Fitting a nanobody to a helical face of a DUF3343 protein

This site on the DUF3343 domain-containing protein from Tissierellia mixes greasy and polar chemistry across two helices and a short loop. A binder has to cover exposed aliphatic and aromatic side chains while finding partners for the amides and charges between them, since burying an unpaired polar group is costly. All structures and binding outcomes here were computed, not measured.

The target sequence: MREEKYYIVILESKNHAVQLIYILENLGYKRFRLISAPCQIRAGCDFGIEFKNLSDLKIIKNETNRLNTKIKGIYSIERKNKKKIIRKLNHLI

The starting nanobody: QVQLVESGGALVQPGGSLRLSCAASGFISGITGSRWYRQAPGKEREWVAGIIYDRNYISYEDSVKGRFTISRDDARNTVYLQMNSLKPEDTAVYYCAKARMLRLFRVYDYWGQGTQVTVSS

In silico complex, binder last:
Amino acid sequence: MREEKYYIVILESKNHAVQLIYILENLGYKRFRLISAPCQIRAGCDFGIEFKNLSDLKIIKNETNRLNTKIKGIYSIERKNKKKIIRKLNHLI
Amino acid sequence: QVQLVESGGALVQPGGSLRLSCAASGFISGITGSRWYRQAPGKEREWVAGIIYDRNYISYEDSVKGRFTISRDDARNTVYLQMNSLKPEDTAVYYCAKARMLRLFRVYDYWGQGTQVTVSS
């Protein structure tokens, strides 16, 4: 009933994540957020780009390529009955 | 309150060209980017093109790539959309938006009222 599913992309560095969100905001894409990556999915203290529709991954991929950087990880996060479920989706890179 | 005004919309035959303009009613400092959208009857508004000023970073929706060109004139605080090789499916009301930087990660958007483009025989 109160199922919430969203996605996080991790880039090569914090600087790339900041650059990406700046680009997305200025291009008018308001449905992406810069977040601190959950401890369960990050290799260190990193930033992620949060979004709700998997179809929006295409926008992230296009702008990441133009920045000459790479996606380090893609994850889905789902909350069901107060339980957080994290799945690695790196096959979508 | 500053407002954006689009102009240049017209009726044109397929294969024709139009140049849309988007100007602000007053001076706005801190504009970091501009975009064009369009909305056909019965459809949702769709993103067409965007430009980020400090990087000359330009992006286009796939269906207009190679046909449309976004540009700006800093002195006149105006952004343009040059539309070439127009097709009936380009028929829409065209809207501009301009982004003013509030913080590194957030912008405030100014919107225009739209200008009608009709591509028909």
């Amino acid at each position: 009933m109160r199922e919430e599913k969203y996605y996080i992309v991790i880039l090569e560095s914090k600087n790339h994540a900041v650059q990406l969100i700046y680009i997305l905001e200025n291009l008018g894409y308001k449905r992406f957020r810069l977040i601190s990556a959950p401890c369960q999915i990050r290799a260190g203290c990193d930033f992620g780009i949060e979004f709700k529709n998997l179809s929006d991954l295409k926008i992230i991929k296009n702008e990441t390529n133009r920045l000459n950087t790479k996606i380090k990880g893609i994850y889905s996060i789902e909350r069901k009955n107060k339980k957080k479920i994290i799945r690695k989706l790196n096959h979508l890179i | 309150q500053v407002q954006l005004v689009e102009s240049g919309g017209a009726l044109v035959q397929p294969g024709g060209s139009l140049r849309l303009s988007c100007a602000a009613s007053g001076f706005i400092s801190g504009i970091t980017g501009s975009r064009w959208y369009r909305q056909a009857p019965g459809k949702e508004r769709e993103w067409v093109a965007g430009i980020i000023y400090d990087r000359n970073y330009i992006s286009y929706e796939d269906s207009v790539k190679g046909r449309f060109t976004i540009s700006r004139d800093d002195a006149r605080n105006t952004v343009y959309l040059q539309m070439n090789s127009l097709k009936p499916e380009d028929t829409a009301v065209y809207y501009c938006a301009k982004a003013r930087m509030l913080r590194l990660f957030r912008v405030y958007d100014y919107w225009g009222q739209g200008t009608q483009v009709t591509v028909s025989s």

Numbering runs sequentially along each chain, without an antibody scheme. Mutations are always in the binder, and each candidate was built on and compared with the parent sequence, meaning the best design up to that point.

The first candidate was Y57K+V107H. In CDR2, Y57 lay against target I23 and hydrogen-bonded to E63 and R66, while in CDR3 the V107 backbone bonded to target E25 and K30. The pair was predicted to be very harmful. No reliable complex emerged, so any reason is a guess, but lysine would remove a ring and bring positive charge near target R66.

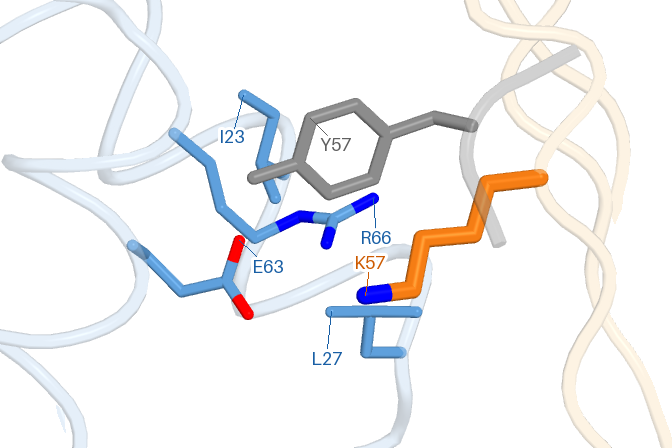
Y57K, with the old side chain gray, the new one orange, and target I23, L27, E63 and R66 blue. Dashes in these pictures mark polar contacts in a single prediction; the text counts only contacts that most of the models share.

I58D+V107D changed V107 again, along with CDR2 residue I58, whose backbone bonded to target R66. Predicted affinity was about the same. D58 kept that bond and added a salt bridge to R66, whereas D107 made no lasting contact. Gain and loss may have cancelled, and the parent sequence stayed.

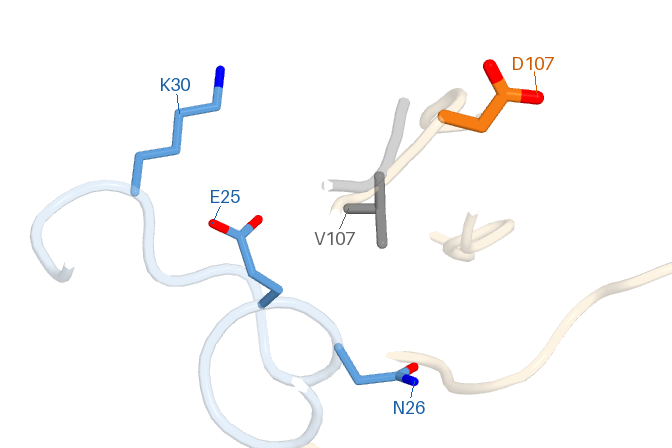
V107D beside target E25, N26 and K30.

I28T+G33S altered CDR1, where I28 had no stable contact and G33 only grazed target N26. This was a better predicted binder and became the parent sequence. S33 packed against N26 and hydrogen-bonded to its backbone and side chain, although the V107 backbone bonds disappeared. T28 still made no stable contact, so serine was the likelier contributor.

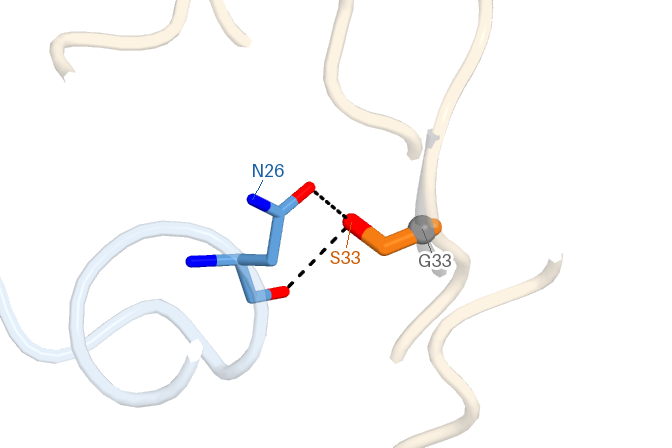
G33S beside target N26.

F105Y+D109Q changed two CDR3 residues: F105 rested on target V18, I21 and L34, and D109 formed a salt bridge with target K30. The mutations were predicted to diminish binding sharply, and the nanobody could not be placed with confidence. A hydroxyl on a greasy patch, the lost charge pair, or both could be responsible.

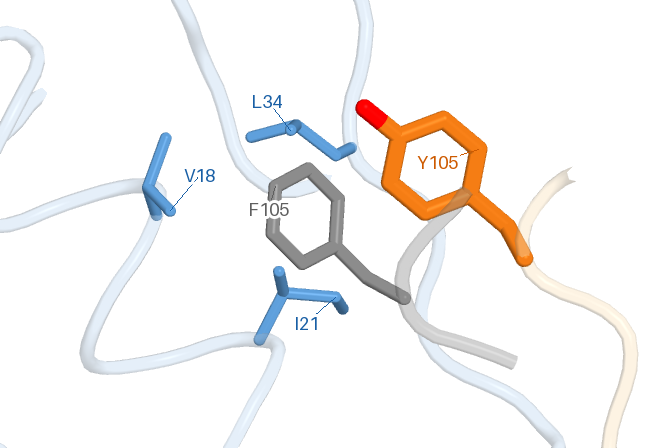
F105Y overlaid on the earlier pose, with target V18, I21 and L34.

S33E+Y57R replaced the serine bonded to target N26 and the tyrosine lying across target I23, E63 and R66. Predicted affinity was far lower, with no dependable pose. Glutamate may have been too long for the serine's place, and arginine may have been repelled by target R66.

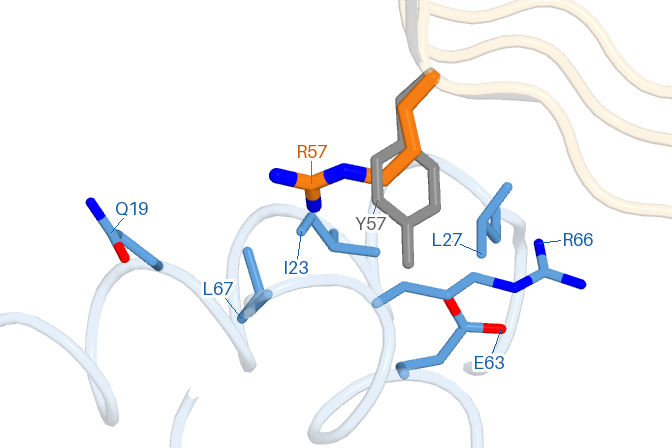
Y57R overlaid on the earlier pose, near target I23, E63, R66 and L67.

In R35V+I58H, the original CDR1 arginine touched target L27 and G28, close to the like charge of K30, and I58 bonded to target R66 through its backbone. The pair was predicted to be harmless but no improvement, and was not kept. V35 still reached L27 and H58 retained the backbone bond, suggesting that neither original side chain was essential.

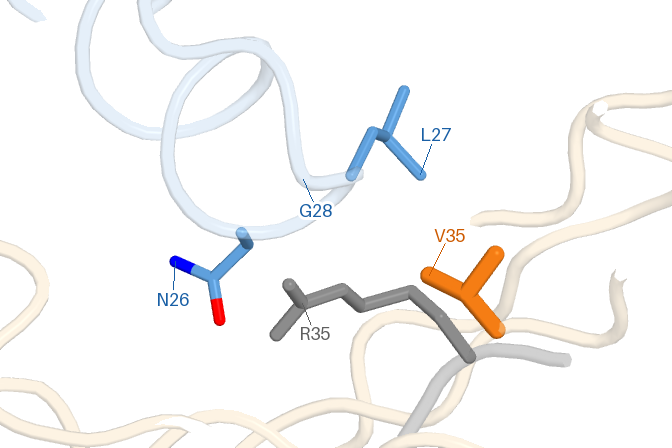
R35V beside target N26, L27 and G28.

R35T+M101Y changed the same arginine plus M101, a CDR3 residue resting on target Y22. It was a much poorer predicted binder and gave no trustworthy structure. Since valine had been tolerated at 35, suspicion fell more on the bulky tyrosine, though a polar threonine beside target L27 could also have mattered.

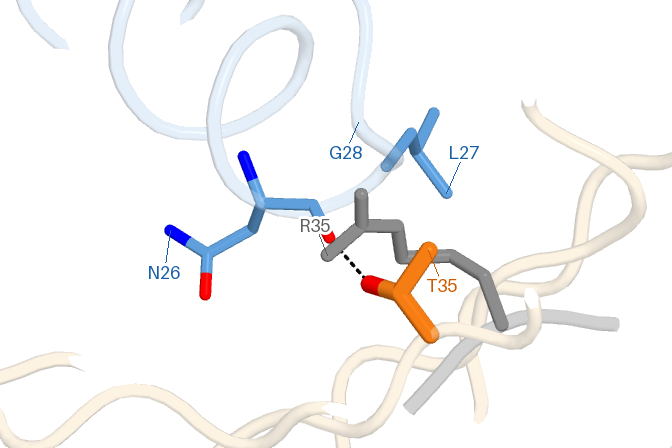
R35T beside target N26, L27 and G28.

S59W+M101L replaced that methionine and CDR2 residue S59, which touched target L27 and hydrogen-bonded to E63 and R66. This was expected to hurt badly. The new contacts were uncertain, but tryptophan probably crowded a space suited to serine, and branched leucine may have fitted less well than flexible methionine.

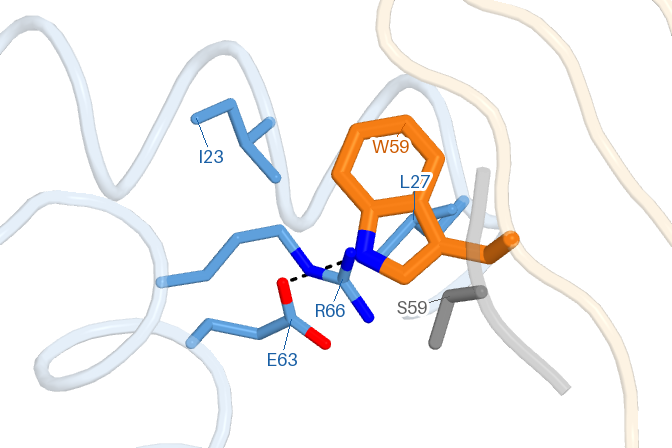
S59W among target I23, L27, E63 and R66.

T32V+D54E+R106Y involved every CDR: T32 hydrogen-bonded to target N26, D54 did so to target Y22, and R106 paired with target E25. Together they were predicted to be severely harmful. No convincing pose was found, perhaps because several polar contacts were disturbed at once.

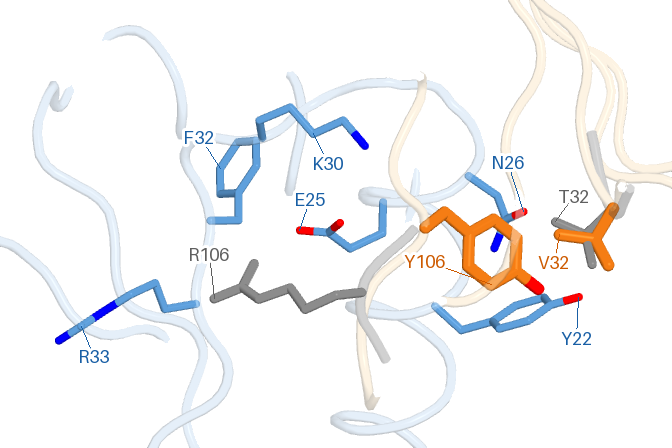
R106Y and T32V overlaid on the earlier pose, near target Y22, E25 and N26.

D54Y+R55S+I58L stayed within CDR2, where D54 and R55 touched target Y22 and the I58 backbone held target R66. Predicted affinity was much lower, and the binding geometry was unresolved. Position 58 had already accepted other residues, so the changes around Y22, particularly the large ring at 54, seemed the likelier cause.

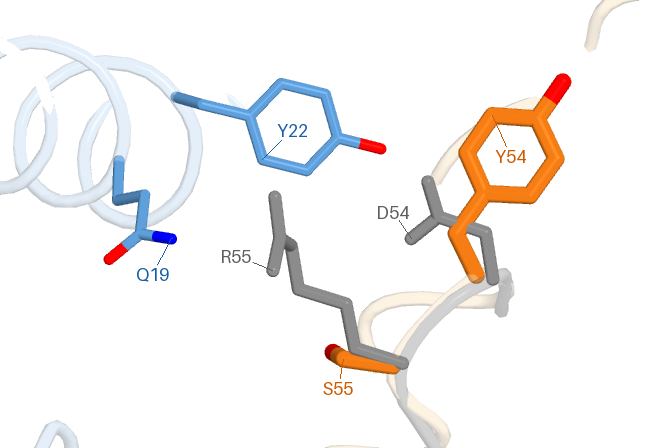
D54Y and R55S overlaid on the earlier pose, with target Q19 and Y22.

R55P+R106S removed one arginine lying on target Y22 and another paired with target E25. It was expected neither to help nor to hurt, and the parent sequence stood. Both new residues merely brushed those partners, which suggested that the arginines, salt bridge included, were dispensable.

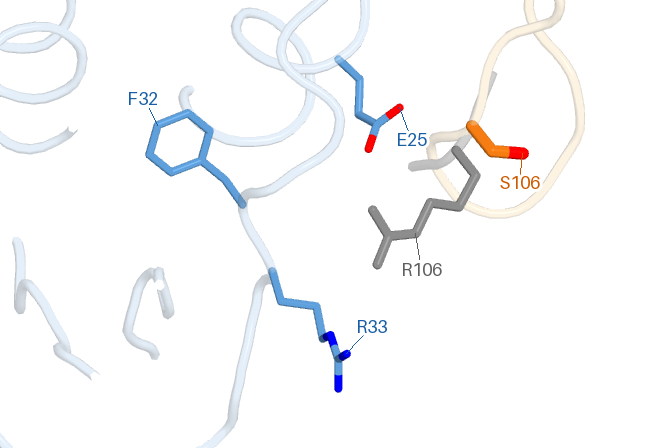
R106S beside target E25, F32 and R33.

S33Y+R35K altered the residues covering target N26, L27 and G28. The candidate was predicted to diminish binding greatly and had no credible pose. Lysine preserved the charge at 35, so the simplest inference was that tyrosine did not fit where serine met the target backbone.

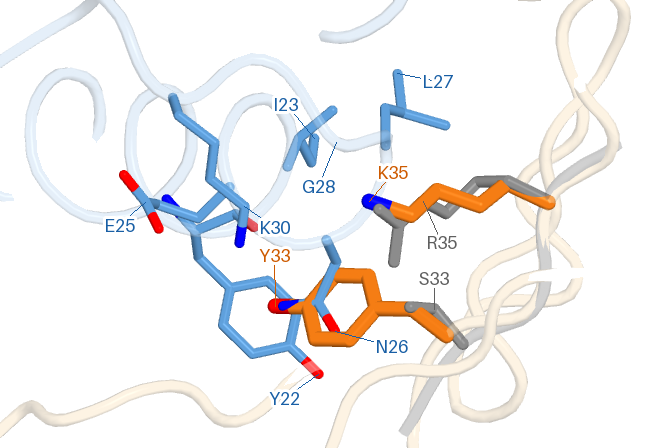
R35K and S33Y overlaid on the earlier pose, near target N26, L27, G28 and K30.

I52W+F105H changed two hydrophobic contacts: CDR2 residue I52 sat among target Y22, I23, N26 and L27, and F105 covered the patch around target I21. The result was a far poorer predicted binder with no settled orientation. Tryptophan may have overfilled a central position, while histidine offered a less greasy ring than phenylalanine.

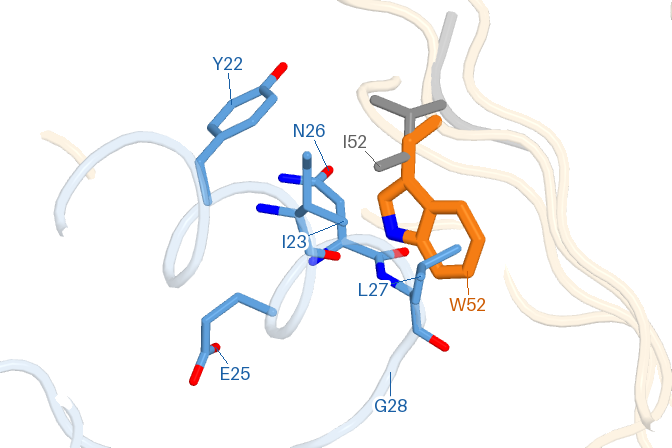
I52W overlaid on the earlier pose, near target Y22, I23, N26 and L27.

I52T+Y57K+V107E replaced two residues that shared target I23, plus the valine against target E25. These mutations were expected to hurt greatly, and no contacts could be reliably assigned. Lost hydrophobic cover over I23 was a plausible cause. Repulsion from E25 was less persuasive, because aspartate at 107 had been tolerated earlier.

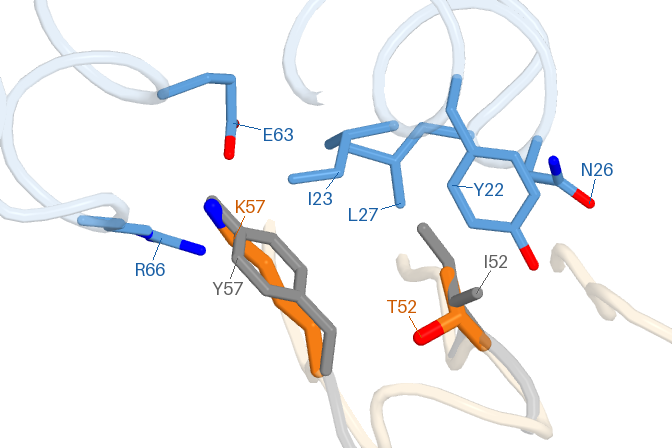
Y57K and I52T near target Y22, I23, L27, E63 and R66.

D54N+R55I+V107L changed the two CDR2 residues on target Y22 and the valine on target E25. The combination was predicted to boost binding and became the parent sequence. N54 kept a hydrogen bond to Y22, I55 covered both Y22 and I23, and L107 reached N26 as well as E25. Framework residue W47 also gained packing against target L27 and Y29. Broader nonpolar contact probably helped, though no single mutation could be credited.

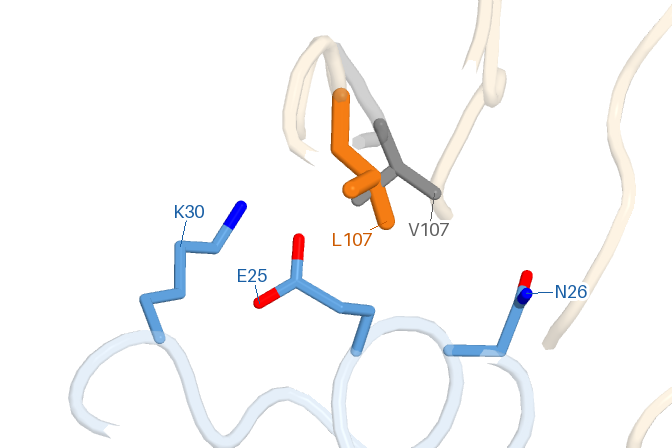
V107L beside target E25, N26 and K30.

I58A+L104M altered the residue whose backbone held target R66 and a CDR3 leucine touching target I21 and Y22. Predicted affinity was essentially unchanged, and neither mutation was carried forward. A58 kept the backbone bond, while M104 had no persistent contact, implying that the leucine's packing contributed little.

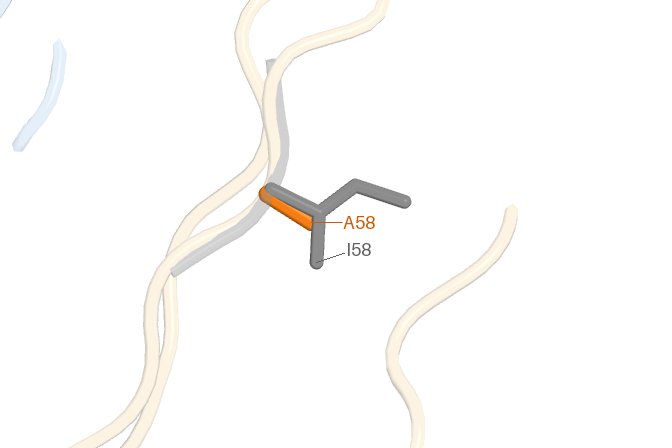
I58A, with no target residue close enough to be drawn.

T32N+I58Q replaced the threonine bonded to target N26 and, again, the isoleucine bonded to target R66. The pair was predicted to be helpful and became the parent sequence. N32 hydrogen-bonded to target Y22 instead, perhaps thanks to its longer reach, and Q58 kept the backbone bond. Some contacts were lost, including the bond from binder S33 to the N26 side chain, so the contacts did not fully explain the gain.

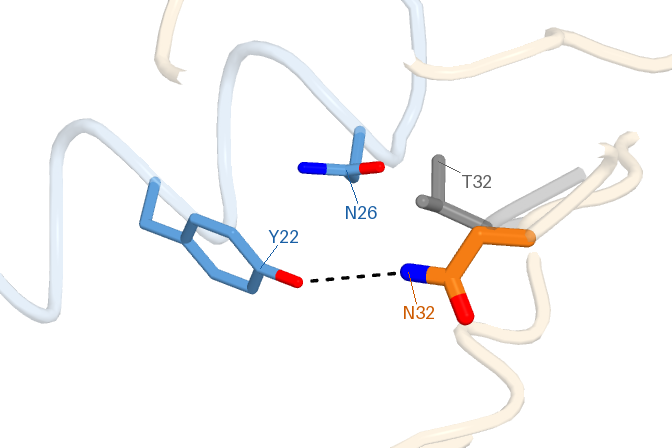
T32N beside target Y22 and N26.

S33T+Y57A changed the serine against target N26 and the tyrosine that now lay on target I23, R66 and L67 while bonding to E63. Predicted affinity was far lower, and the complex was poorly defined. Losing the ring probably uncovered the target helices, and threonine's extra methyl may have crowded N26.

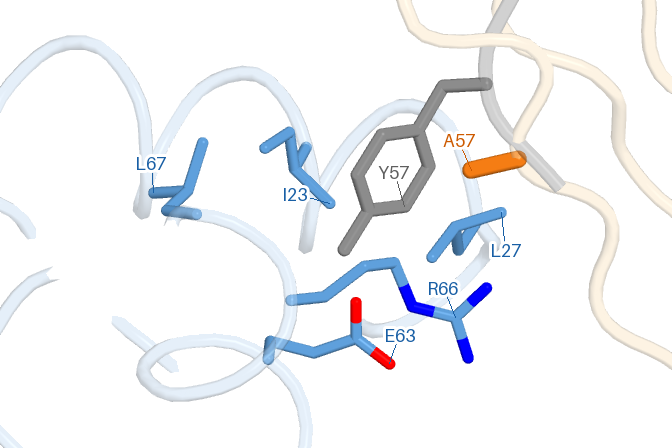
Y57A among target I23, L27, E63, R66 and L67.

The best design overall carried I28T+T32N+G33S+D54N+R55I+I58Q+V107L. It was a far better predicted binder than the start, with a confidently modelled interface.

Its sequence: QVQLVESGGALVQPGGSLRLSCAASGFTSGINSSRWYRQAPGKEREWVAGIIYNINYQSYEDSVKGRFTISRDDARNTVYLQMNSLKPEDTAVYYCAKARMLRLFRLYDYWGQGTQVTVSS

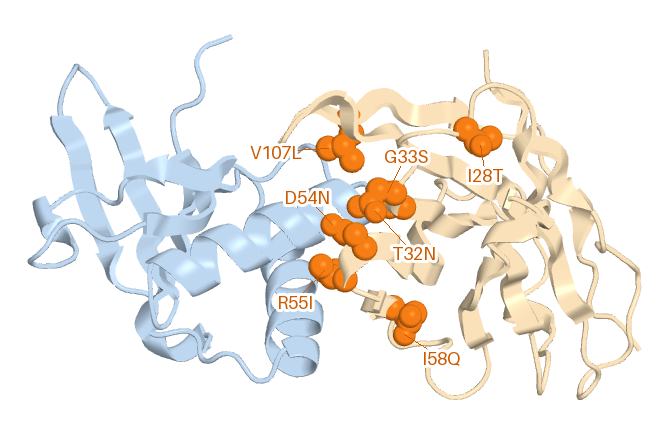
The whole final complex, with the target pale blue, the binder pale orange, and side chains that differ from the start as orange spheres.

For this target, the predictions favored hydrophobic cover edged with neutral hydrogen-bonding groups. Binder W47, I52, I55 and Y57 covered the surface around target I23 and L27, with M101 on target Y22, F105 on I21 and L107 on E25 and N26. Small serines suited binder positions 33 and 59, facing target N26 and E63, and asparagines at 32 and 54 supplied bonds to target Y22. Binder D109 retained its salt bridge to target K30, whereas the arginines at 35, 55 and 106 appeared replaceable. Position 58 bonded through its backbone and accepted varied side chains.

The predictions argued against replacing binder Y57, I52, M101 or F105, and against larger side chains at 33, 54 or 59. Every candidate with such a change was a much poorer predicted binder, although each also carried another mutation, so these warnings are inferences. The favored approach was to preserve the central packing and extend it with modest changes in size.